# Recognition of a DUF2087 protein by a nanobody

The target was a DUF2087 domain-containing protein from Micrococcaceae.

Target sequence: MGSLWQAAFAALQHSEFREGYAQLVLGTDPKSVDPEVLRRLESTGLLSVKNGQLAVNPEFFAQSLQLDQQAKPQGPTRYLRLEKLGMMPTNLRDRREVLSLICRRLFEPGKHYPEREVNSLLRVVSDDVSGLRRALVDGGLLARIPDGSSYWLTDSELSATP

Starting nanobody, numbered sequentially along the chain: QVQLQESGGGLVQPGGSLRLSCAASGRTLSTNSMSWFRQAPGKEREFVAVAFGRTGYTFYADSVQGRFTVSRDDAKNTVYLQMNSLKPEDTAVYYCAINVLYDYYGFEDYWGQGTQVTVSS

This is the structural model for those sequences.
Amino acid sequence: MGSLWQAAFAALQHSEFREGYAQLVLGTDPKSVDPEVLRRLESTGLLSVKNGQLAVNPEFFAQSLQLDQQAKPQGPTRYLRLEKLGMMPTNLRDRREVLSLICRRLFEPGKHYPEREVNSLLRVVSDDVSGLRRALVDGGLLARIPDGSSYWLTDSELSATP
Amino acid sequence: QVQLQESGGGLVQPGGSLRLSCAASGRTLSTNSMSWFRQAPGKEREFVAVAFGRTGYTFYADSVQGRFTVSRDDAKNTVYLQMNSLKPEDTAVYYCAINVLYDYYGFEDYWGQGTQVTVSS
């Protein structure tokens, strides 16, 4: 099971879903909200049923924080806390899985980035930006022009997202 | 990859009933919403009903409220649409759809091929 709070965060970055959620918080009848918006909000865990009525899930945020503290993440996310990279794994398989997850979360396939933008994105997940950037390049997950002026996801990362 | 197969369509008299089924393969659907849409000739595809995966809540278009019932059997990866008190206006190709959360940033809809429902005297 993936992390529901991340899906909710991703949905709410879009104004139409954020506005729909706000309408439900303010007590708007769910029947007056676009069914597509309702369907997507519900899939993230932001909605619940109370007394037979679709409503916002008032405990979603507390439950999400509680799960993050109690359960160890599965797979590569076990090395992350609130999307931050802790210690780099010493196991090479785990290291590649963590680095691959970071790449897919931060970079768009087919987009090219100047080094300053790469650094800004990596700062979200690590205080050691240059170390992380080097690990991604050395691991073959990011490609670059030799002078470092442009970075992009390698073909191996493109094939991981159909 | 998710594959959806609708069945149960056919010809029925006004006032009659039909039950549509949509079986899914390739993915367990317990947390995914499963929806019914319909498209009459020359019209845009319109929403009919949804059974939400996480809450179990059901939601209906106004035009079918009280006459249609959506339900799901997660053990069989199947969603049903019970259609009662059918009217000629319900004549359409009915499509099953599933909304899949594709990693953190994406949603992907999968659609069936459709099944014809014709309500005619």
């Amino acid at each position: 099971m993936g992390s529901l709070w991340q899906a909710a965060f991703a949905a709410l970055q879009h104004s139409e879903f954020r506005e729909g959620y706000a309408q439900l918080v303010l007590g708007t009848d769910p029947k007056s909200v676009d069914p597509e918006v309702l369907r997507r909000l519900e899939s993230t865990g932001l909605l619940s049923v109370k007394n037979g009525q679709l409503a916002v899930n008032p405990e979603f945020f507390a439950q999400s924080l509680q799960l993050d503290q109690q359960a160890k993440p599965q797979g590569p996310t076990r090395y992350l806390r609130l999307e931050k990279l802790g210690m780099m794994p010493t196991n090479l398989r785990d290291r590649r899985e963590v680095l691959s997850l970071i790449c897919r979360r931060l970079f768009e396939p087919g987009k090219h980035y100047p080094e300053r933008e790469v650094n800004s994105l990596l700062r979200v997940v690590s205080d050691d930006v240059s170390g992380l950037r080097r690990a991604l390049v050395d691991g073959g997950l990011l490609a670059r022009i030799p002078d470092g002026s442009s970075y992009w996801l390698t073909d191996s990362e493109l094939s991981a997202t159909p | 990859q998710v594959q959806l197969q609708e069945s149960g369509g056919g010809l029925v008299q006004p006032g009659g009933s039909l039950r549509l089924s949509c079986a899914a393969s390739g993915r367990t659907l317990s947390t995914n919403s499963m929806s019914w849409f319909r498209q009459a000739p020359g019209k845009e595809r319109e929403f009919v009903a949804v059974a939400f995966g996480r809450t179990g809540y059901t939601f209906y278009a106004d035009s079918v409220q009280g006459r249609f019932t959506v339900s799901r059997d997660d053990a069989k990866n199947t969603v049903y649409l019970q259609m009662n008190s059918l009217k000629p206006e319900d004549t359409a190709v009915y499509y099953c759809a599933i909304n899949v959360l594709y990693d953190y940033y994406g949603f992907e809809d999968y659609w069936g091929q459709g099944t014809q429902v014709t309500v005619s005297s």

All structures and outcomes described here were computed, so each verdict on affinity is a prediction and not a measurement.

## The CDR2 and CDR3 loops

Candidate 1 combined R54Y in CDR2 with Y104K in CDR3, and predicted affinity decreased. In effect, a positive charge and an aromatic ring traded loops. Neither the candidate nor the starting nanobody could be placed reliably on the target, so no contacts explained the result. The starting sequence remained the parent.

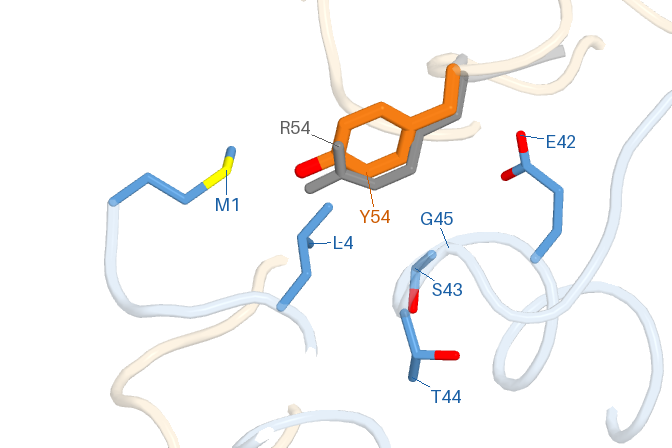
R54Y, with the old side chain in gray, the new in orange, and target residues including Leu4, Glu42 and Ser43 in blue. The close-ups each come from a single predicted structure, whose polar contacts are dashed; the description keeps to bonds found in a majority of the models.

With Y57L and F107G, candidate 2 increased predicted affinity and became the parent. A defined binding pose now emerged. Leu57 of CDR2 rested against the target's strand residues Val49, Gln53 and Leu54, while Gly107 of CDR3 only grazed target Arg40. Leucine may have suited that largely nonpolar patch better than tyrosine, or removing the phenyl ring may have let CDR3 approach the helix bearing Arg40. The two effects could not be separated.

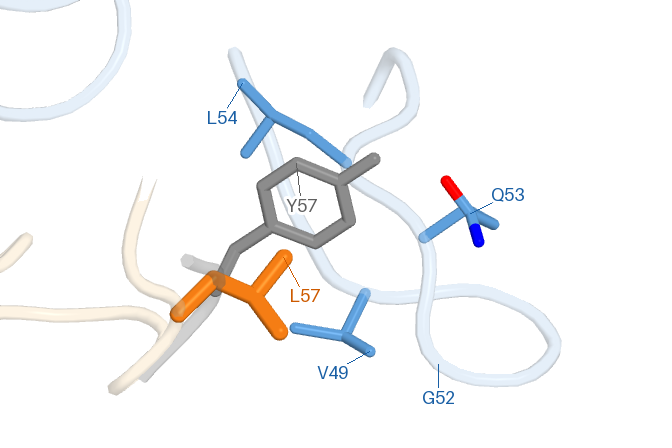
Y57L beside target Val49, Gly52, Gln53 and Leu54.

Predicted affinity decreased for candidate 3, which carried R54L and N99D. In the parent, Arg54 lay against target Leu4, Glu42 and Ser43, with one hydrogen bond from its backbone to Glu42 and another to the backbone of Ser43. The binder's Asn99 touched target Arg40 and hydrogen-bonded to Ser43. The candidate had no dependable pose and was dropped. Leucine lacks the reach and polar tip of arginine, a plausible cost, although the new charge at position 99 may also have contributed.

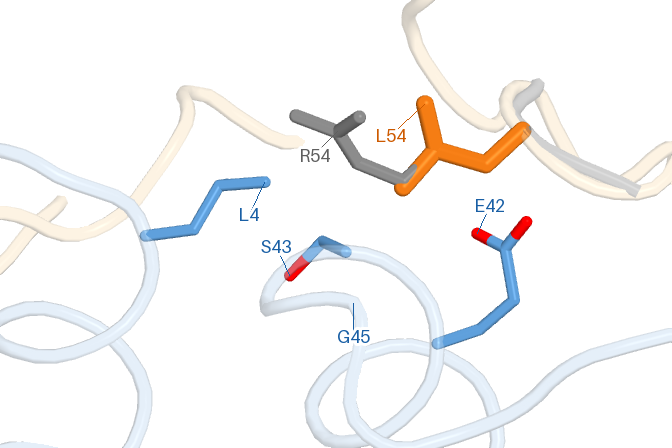
R54L with target Leu4, Glu42, Ser43 and Gly45.

The single CDR3 substitution D103S, in candidate 4, decreased predicted affinity and was not kept. Asp103 had contacted only Gly2, near the target's amino terminus, yet with the smaller, neutral serine the whole complex became uncertain. So modest a contact did not readily explain the loss, and an effect on the shape of the loop was one possibility.

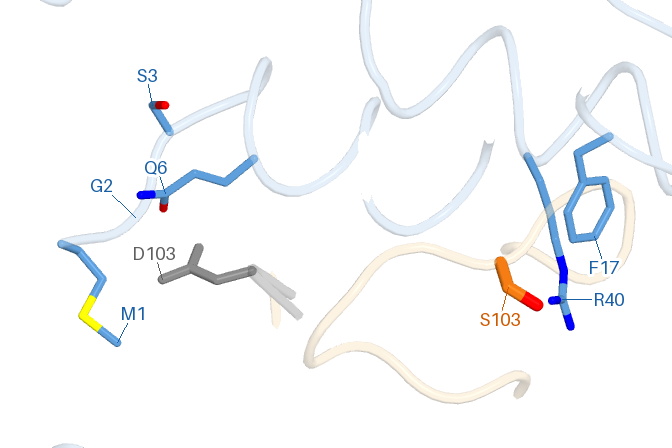
D103S laid onto the parent's pose, near target Gly2, Ser3 and Gln6.

Candidate 5 brought together T55A, F59I and G107D, and predicted affinity decreased sharply. The parent's Thr55 had hydrogen-bonded to target Glu42 through both backbone and side chain, while fitting against Ser48, Val49 and Leu54. Its Phe59 had covered target Pro30, Lys31, Leu38 and Leu54. Alanine removed the hydroxyl, isoleucine removed the broad ring, and aspartate added bulk and charge where there had been only glycine. Any of these could have accounted for the loss of a reliable pose, and the parent stayed unchanged.

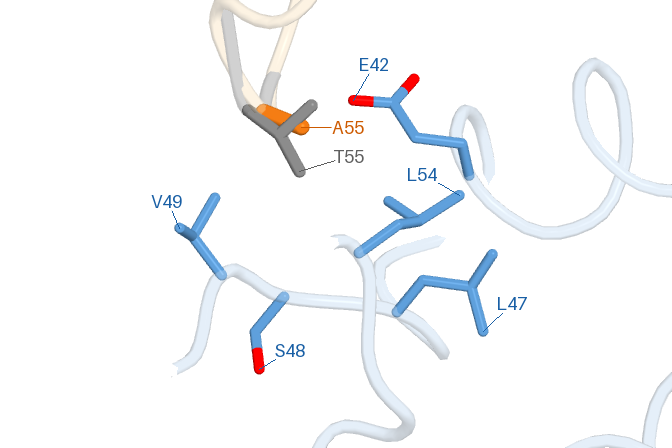
T55A laid onto the parent's pose, among target Glu42, Ser48, Val49 and Leu54.

L57D alone, in candidate 6, produced a large decrease in predicted affinity and was discarded. Where leucine had nestled against target Val49, Gln53 and Leu54, aspartate left no well-defined complex. The two side chains branch similarly, so polarity was the likelier cause. A carboxylate pressed against valine and leucine would have to shed water with no opposite charge to repay the cost.

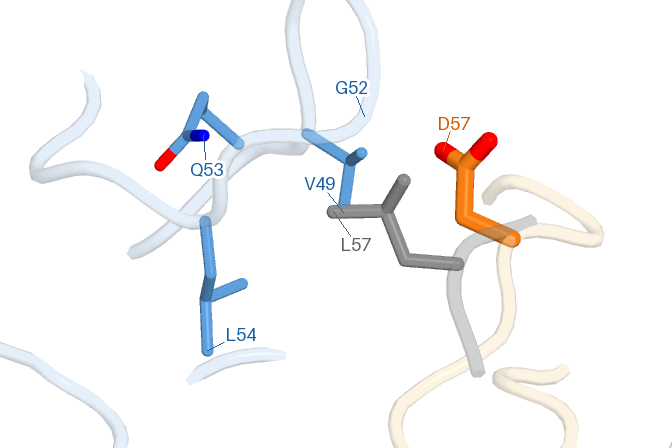
L57D facing target Val49, Gly52, Gln53 and Leu54.

## CDR3 and the target helices

Candidate 7, Y104F, left predicted affinity essentially unchanged, and the parent was retained. Tyrosine and phenylalanine each made only glancing contact with target Ala10, which suggested that the hydroxyl contributed little in this pose. Elsewhere, binder Val50 lost its contact with target Arg39 at no evident cost.

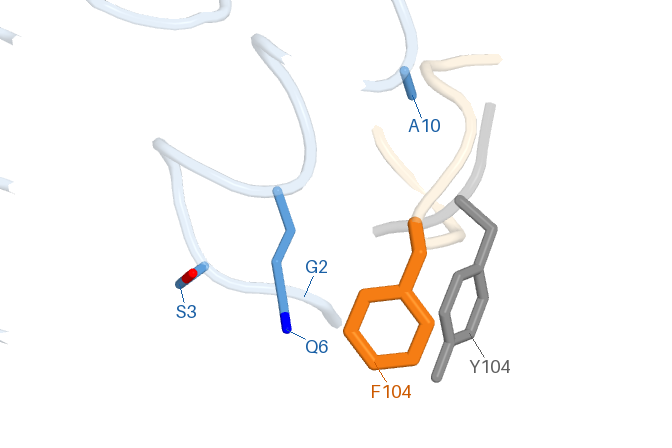
Y104F near target Gly2, Ser3, Gln6 and Ala10.

N99L increased predicted affinity, making candidate 8 the new parent. Asparagine had touched target Arg40 and hydrogen-bonded to Ser43. Leucine gave up that bond and lay against both Arg39 and Arg40, while binder Ser33 ceased to touch Arg39. An arginine carries its charge at the end of a hydrocarbon stem, and neighboring stems can form a nonpolar surface. Covering that surface was probably worth more than the lost hydrogen bond.

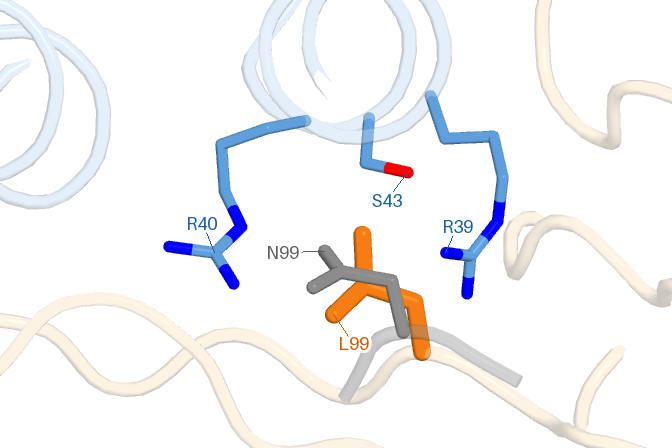
N99L alongside target Arg39, Arg40 and Ser43.

Candidate 9 introduced L29D, Y104F and E108Y. Predicted affinity increased greatly, and all three substitutions passed into the new parent. Position 29 in CDR1 had no persistent target contact before or after. Binder Tyr104 had merely brushed target Gln6 and Ala10, whereas Phe104 leaned on target Arg105. Binder Glu108 had lacked a steady partner, whereas Tyr108 met target Pro109, a ring-on-proline pairing common in proteins.

Other contacts appeared as well. Binder Tyr105 reached target Phe107, binder Leu57 reached target Gly52, and binder Arg27 came near the like charge of target Arg104. A broader aromatic footprint for CDR3 was a reasonable explanation for the gain, but no one substitution could claim it, and Y104F alone had been neutral in the earlier parent.

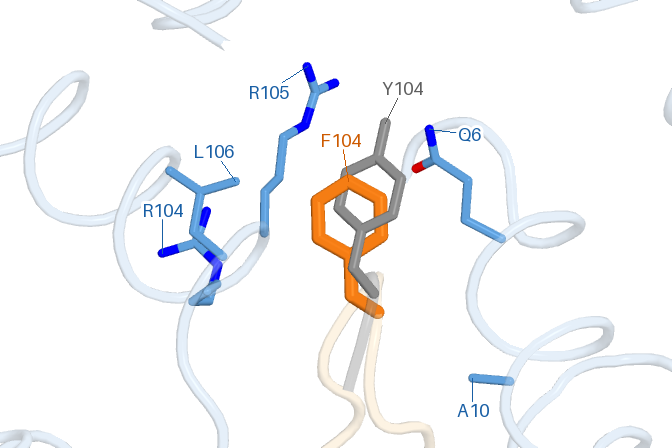
Y104F with the previous binder laid onto the new pose, showing target Gln6, Ala10, Arg104, Arg105 and Leu106.

## Around the target's Arg39 and Arg40

Predicted affinity decreased steeply when candidate 10 combined R54E, L99V and L101V. The parent's Leu99 had spanned target Arg39, Arg40 and Ser43, and its Leu101 had fitted against target Ala7, Ser43 and Thr44. Valine, shorter and branched nearer the backbone, may have failed to reach these surfaces. R54E also put an acid where arginine had bordered target Glu42, inviting repulsion. No credible pose remained to distinguish these explanations, and none of the substitutions was kept.

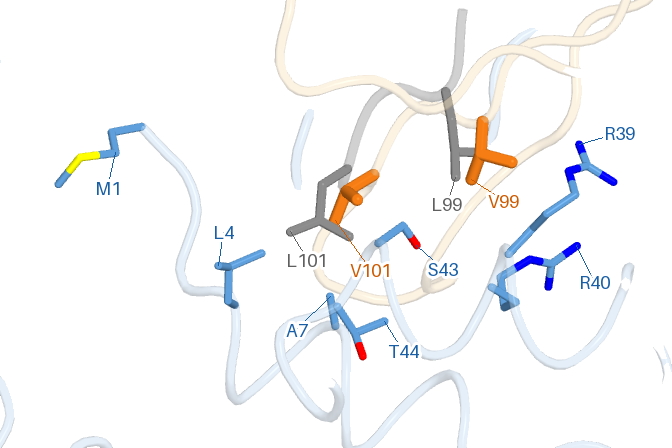
L101V and L99V with target Ala7, Arg39, Arg40, Ser43 and Thr44.

Candidate 11 paired F59V with D109S and was rejected after a large decrease in predicted affinity. Valine offered much less surface than the ring that had lain across target Pro30, Lys31, Leu38 and Leu54. Serine could not replace the salt bridges from binder Asp109 to target Arg39 and Arg40, although it removed a like charge near target Glu36. The nanobody could no longer be placed with confidence, and either substitution might have been responsible.

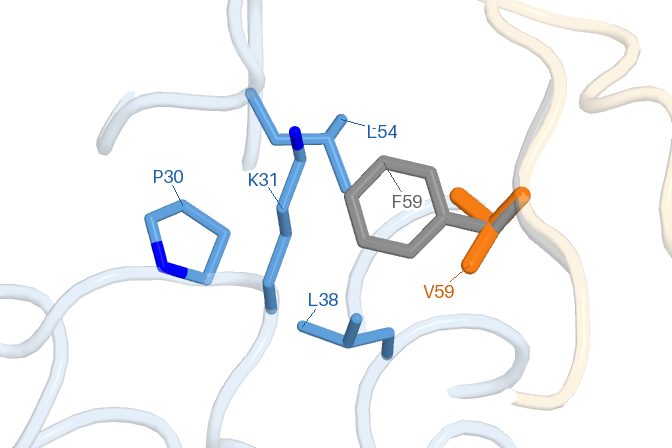
F59V laid onto the parent's pose, beside target Pro30, Lys31, Leu38 and Leu54.

In candidate 12, D109S and Y110F greatly decreased predicted affinity, leaving the parent in place. Ser109 made a hydrogen bond to target Arg39 instead of the salt bridges to both arginines, and Phe110 lost the tyrosine's faint contact with target Leu158. The pose shifted: binder Ser33 exchanged its hydrogen bond to target Glu42 for contact with Arg39, binder Ser35 lost its bond to Arg39, and binder Arg27 moved away from target Arg104. Since Tyr110 had touched so little, the missing charge was the likelier cause, though it was not isolated.

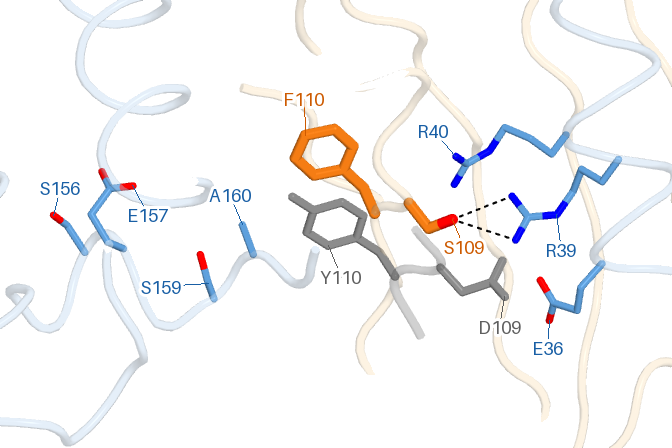
D109S and Y110F with target residues including Glu36, Arg39, Arg40 and Glu157.

S33V and Y108N, in candidate 13, brought a severe decrease in predicted affinity and were set aside. Valine had no hydroxyl to maintain the hydrogen bond from binder Ser33 to target Glu42, and asparagine had no ring to lay against target Pro109. Two separate parts of the interface were altered at once, and without a trustworthy pose their shares of the loss remained unknown.

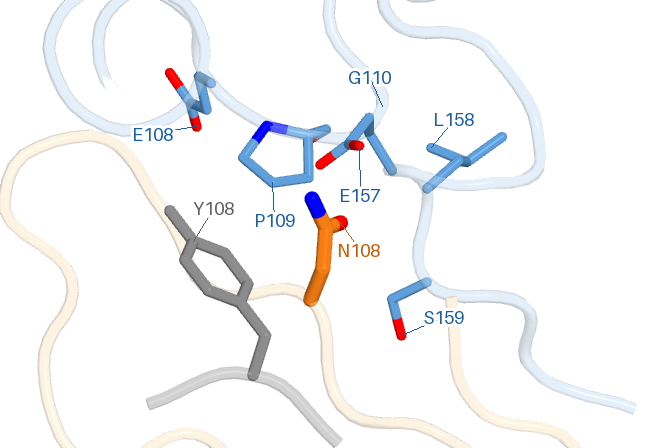
Y108N laid onto the parent's pose, near target Glu108, Pro109 and Gly110.

Candidate 14 carried only D109W, and its predicted affinity decreased sharply. The aspartate's salt bridges to target Arg39 and Arg40 were no longer possible, and no settled pose was found. Tryptophan can stack on arginine, but here its bulk may have compounded the loss of charge. Together with the two serine-bearing candidates, this suggested that the site favored a carboxylate despite the nearby target Glu36. Asp109 was retained.

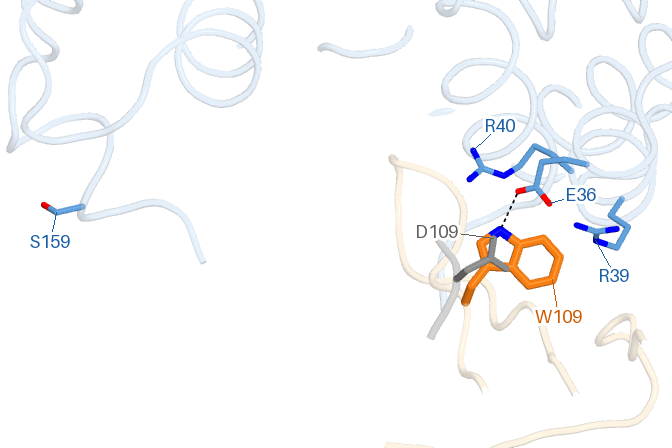
D109W beside target Glu36, Arg39, Arg40 and Ser159.

Predicted affinity decreased with L99E, the sole substitution in candidate 15. Glutamate formed a salt bridge with target Arg40 and a hydrogen bond to Ser43, but lost the leucine's packing against Arg39. Farther away, binder Phe104 gained contact with target Gln6, binder Tyr105 lost its packing against target Phe107, and binder Arg27 drew away from target Arg104. The new polar bonds apparently did not repay the cost of burying a charge and surrendering nonpolar contact, so leucine stayed.

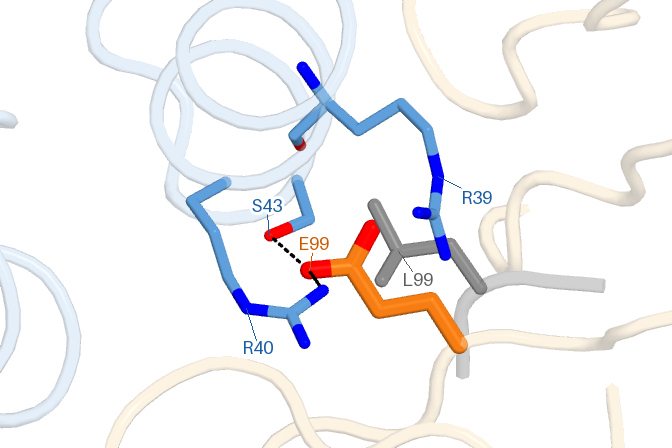
L99E alongside target Arg39, Arg40 and Ser43.

## CDR3 between the target's Arg40 and Arg105

Candidate 16 joined L99E to D103M and decreased predicted affinity relative to the parent. In place of the leucine's nonpolar contacts, Glu99 formed salt bridges with both target Arg39 and Arg40 and hydrogen-bonded to Ser43. Met103 kept the backbone-to-backbone hydrogen bond that aspartate had made with target Ala7, and added contacts with target Ser3, Gln6 and Arg105. However, the hydrogen bonds from binder Ser35 and Gly107 to the two target arginines disappeared, as did the contact of binder Leu57 with target Gly52. The local gains evidently did not outweigh the costs, and neither substitution was adopted.

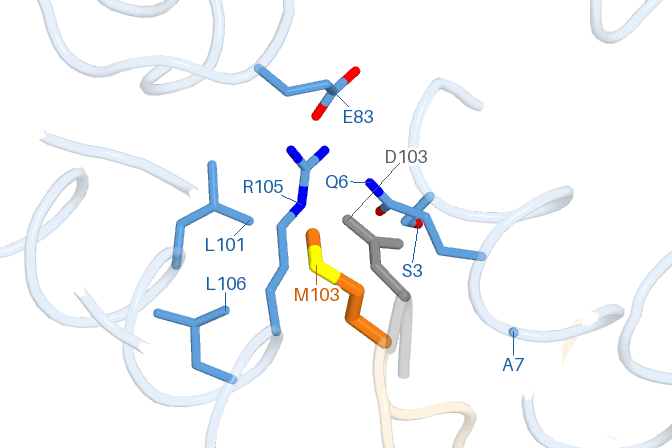
D103M among target Ser3, Gln6, Ala7 and Arg105.

L99D and F104Y decreased predicted affinity in candidate 17, and the parent stood. Asp99 formed a salt bridge with target Arg40 and a hydrogen bond to Ser43, but lacked the leucine's contact with Arg39. Binder Tyr104 remained against target Arg105 and added a hydrogen bond to it, while binder Leu57 lost touch with target Gly52. The resemblance to L99E pointed to the acid at position 99, although a contribution from the tyrosine could not be excluded.

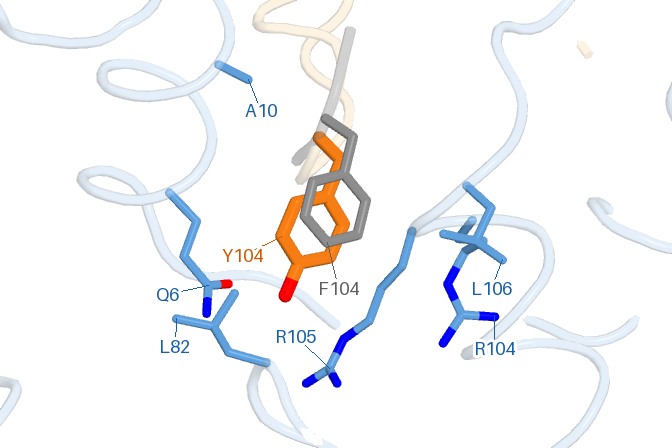
F104Y with target residues including Gln6, Ala10, Arg104 and Arg105.

## The interface as a whole

The best design was candidate 9, which differed from the start by L29D, Y57L, N99L, Y104F, F107G and E108Y. Its predicted affinity was far higher than that of the starting nanobody, and its interface was modelled with moderate confidence.

Final sequence: QVQLQESGGGLVQPGGSLRLSCAASGRTDSTNSMSWFRQAPGKEREFVAVAFGRTGLTFYADSVQGRFTVSRDDAKNTVYLQMNSLKPEDTAVYYCAILVLYDFYGGYDYWGQGTQVTVSS

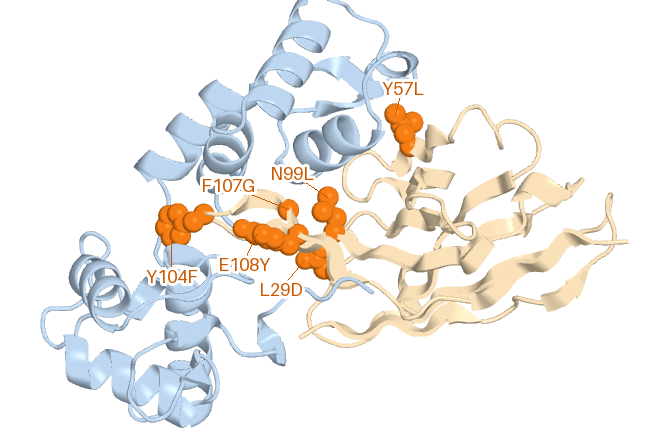
The final complex, with the target in pale blue, the binder in pale orange, and side chains that differ from the start as orange spheres.

The predictions favored a binder that engaged the target's Arg39 and Arg40 in two ways, with aspartate at position 109 pairing with their charges and leucine at position 99 packing against them. In CDR2, they favored nonpolar leucine at position 57, against target Val49 and Leu54. These preferences were the best supported, because each position was tested by a single substitution.

Other preferences rested on combined substitutions and were less certain. The favored binder surrounded target Glu42 with the hydroxyls of Ser33 and Thr55 and the long, basic Arg54, and used Phe59 and Leu101 for hydrophobic packing. Its CDR3 had glycine at position 107 and presented the aromatic Phe104, Tyr108 and the untested Tyr105 to the target segment from Arg105 to Pro109.

The predictions disfavored acids at binder positions 57 and 99, serine at 103, the tested replacements of Asp109, and combinations that shrank the large packing side chains. At position 99, they preferred a fitted nonpolar side chain even to one that added salt bridges and a hydrogen bond.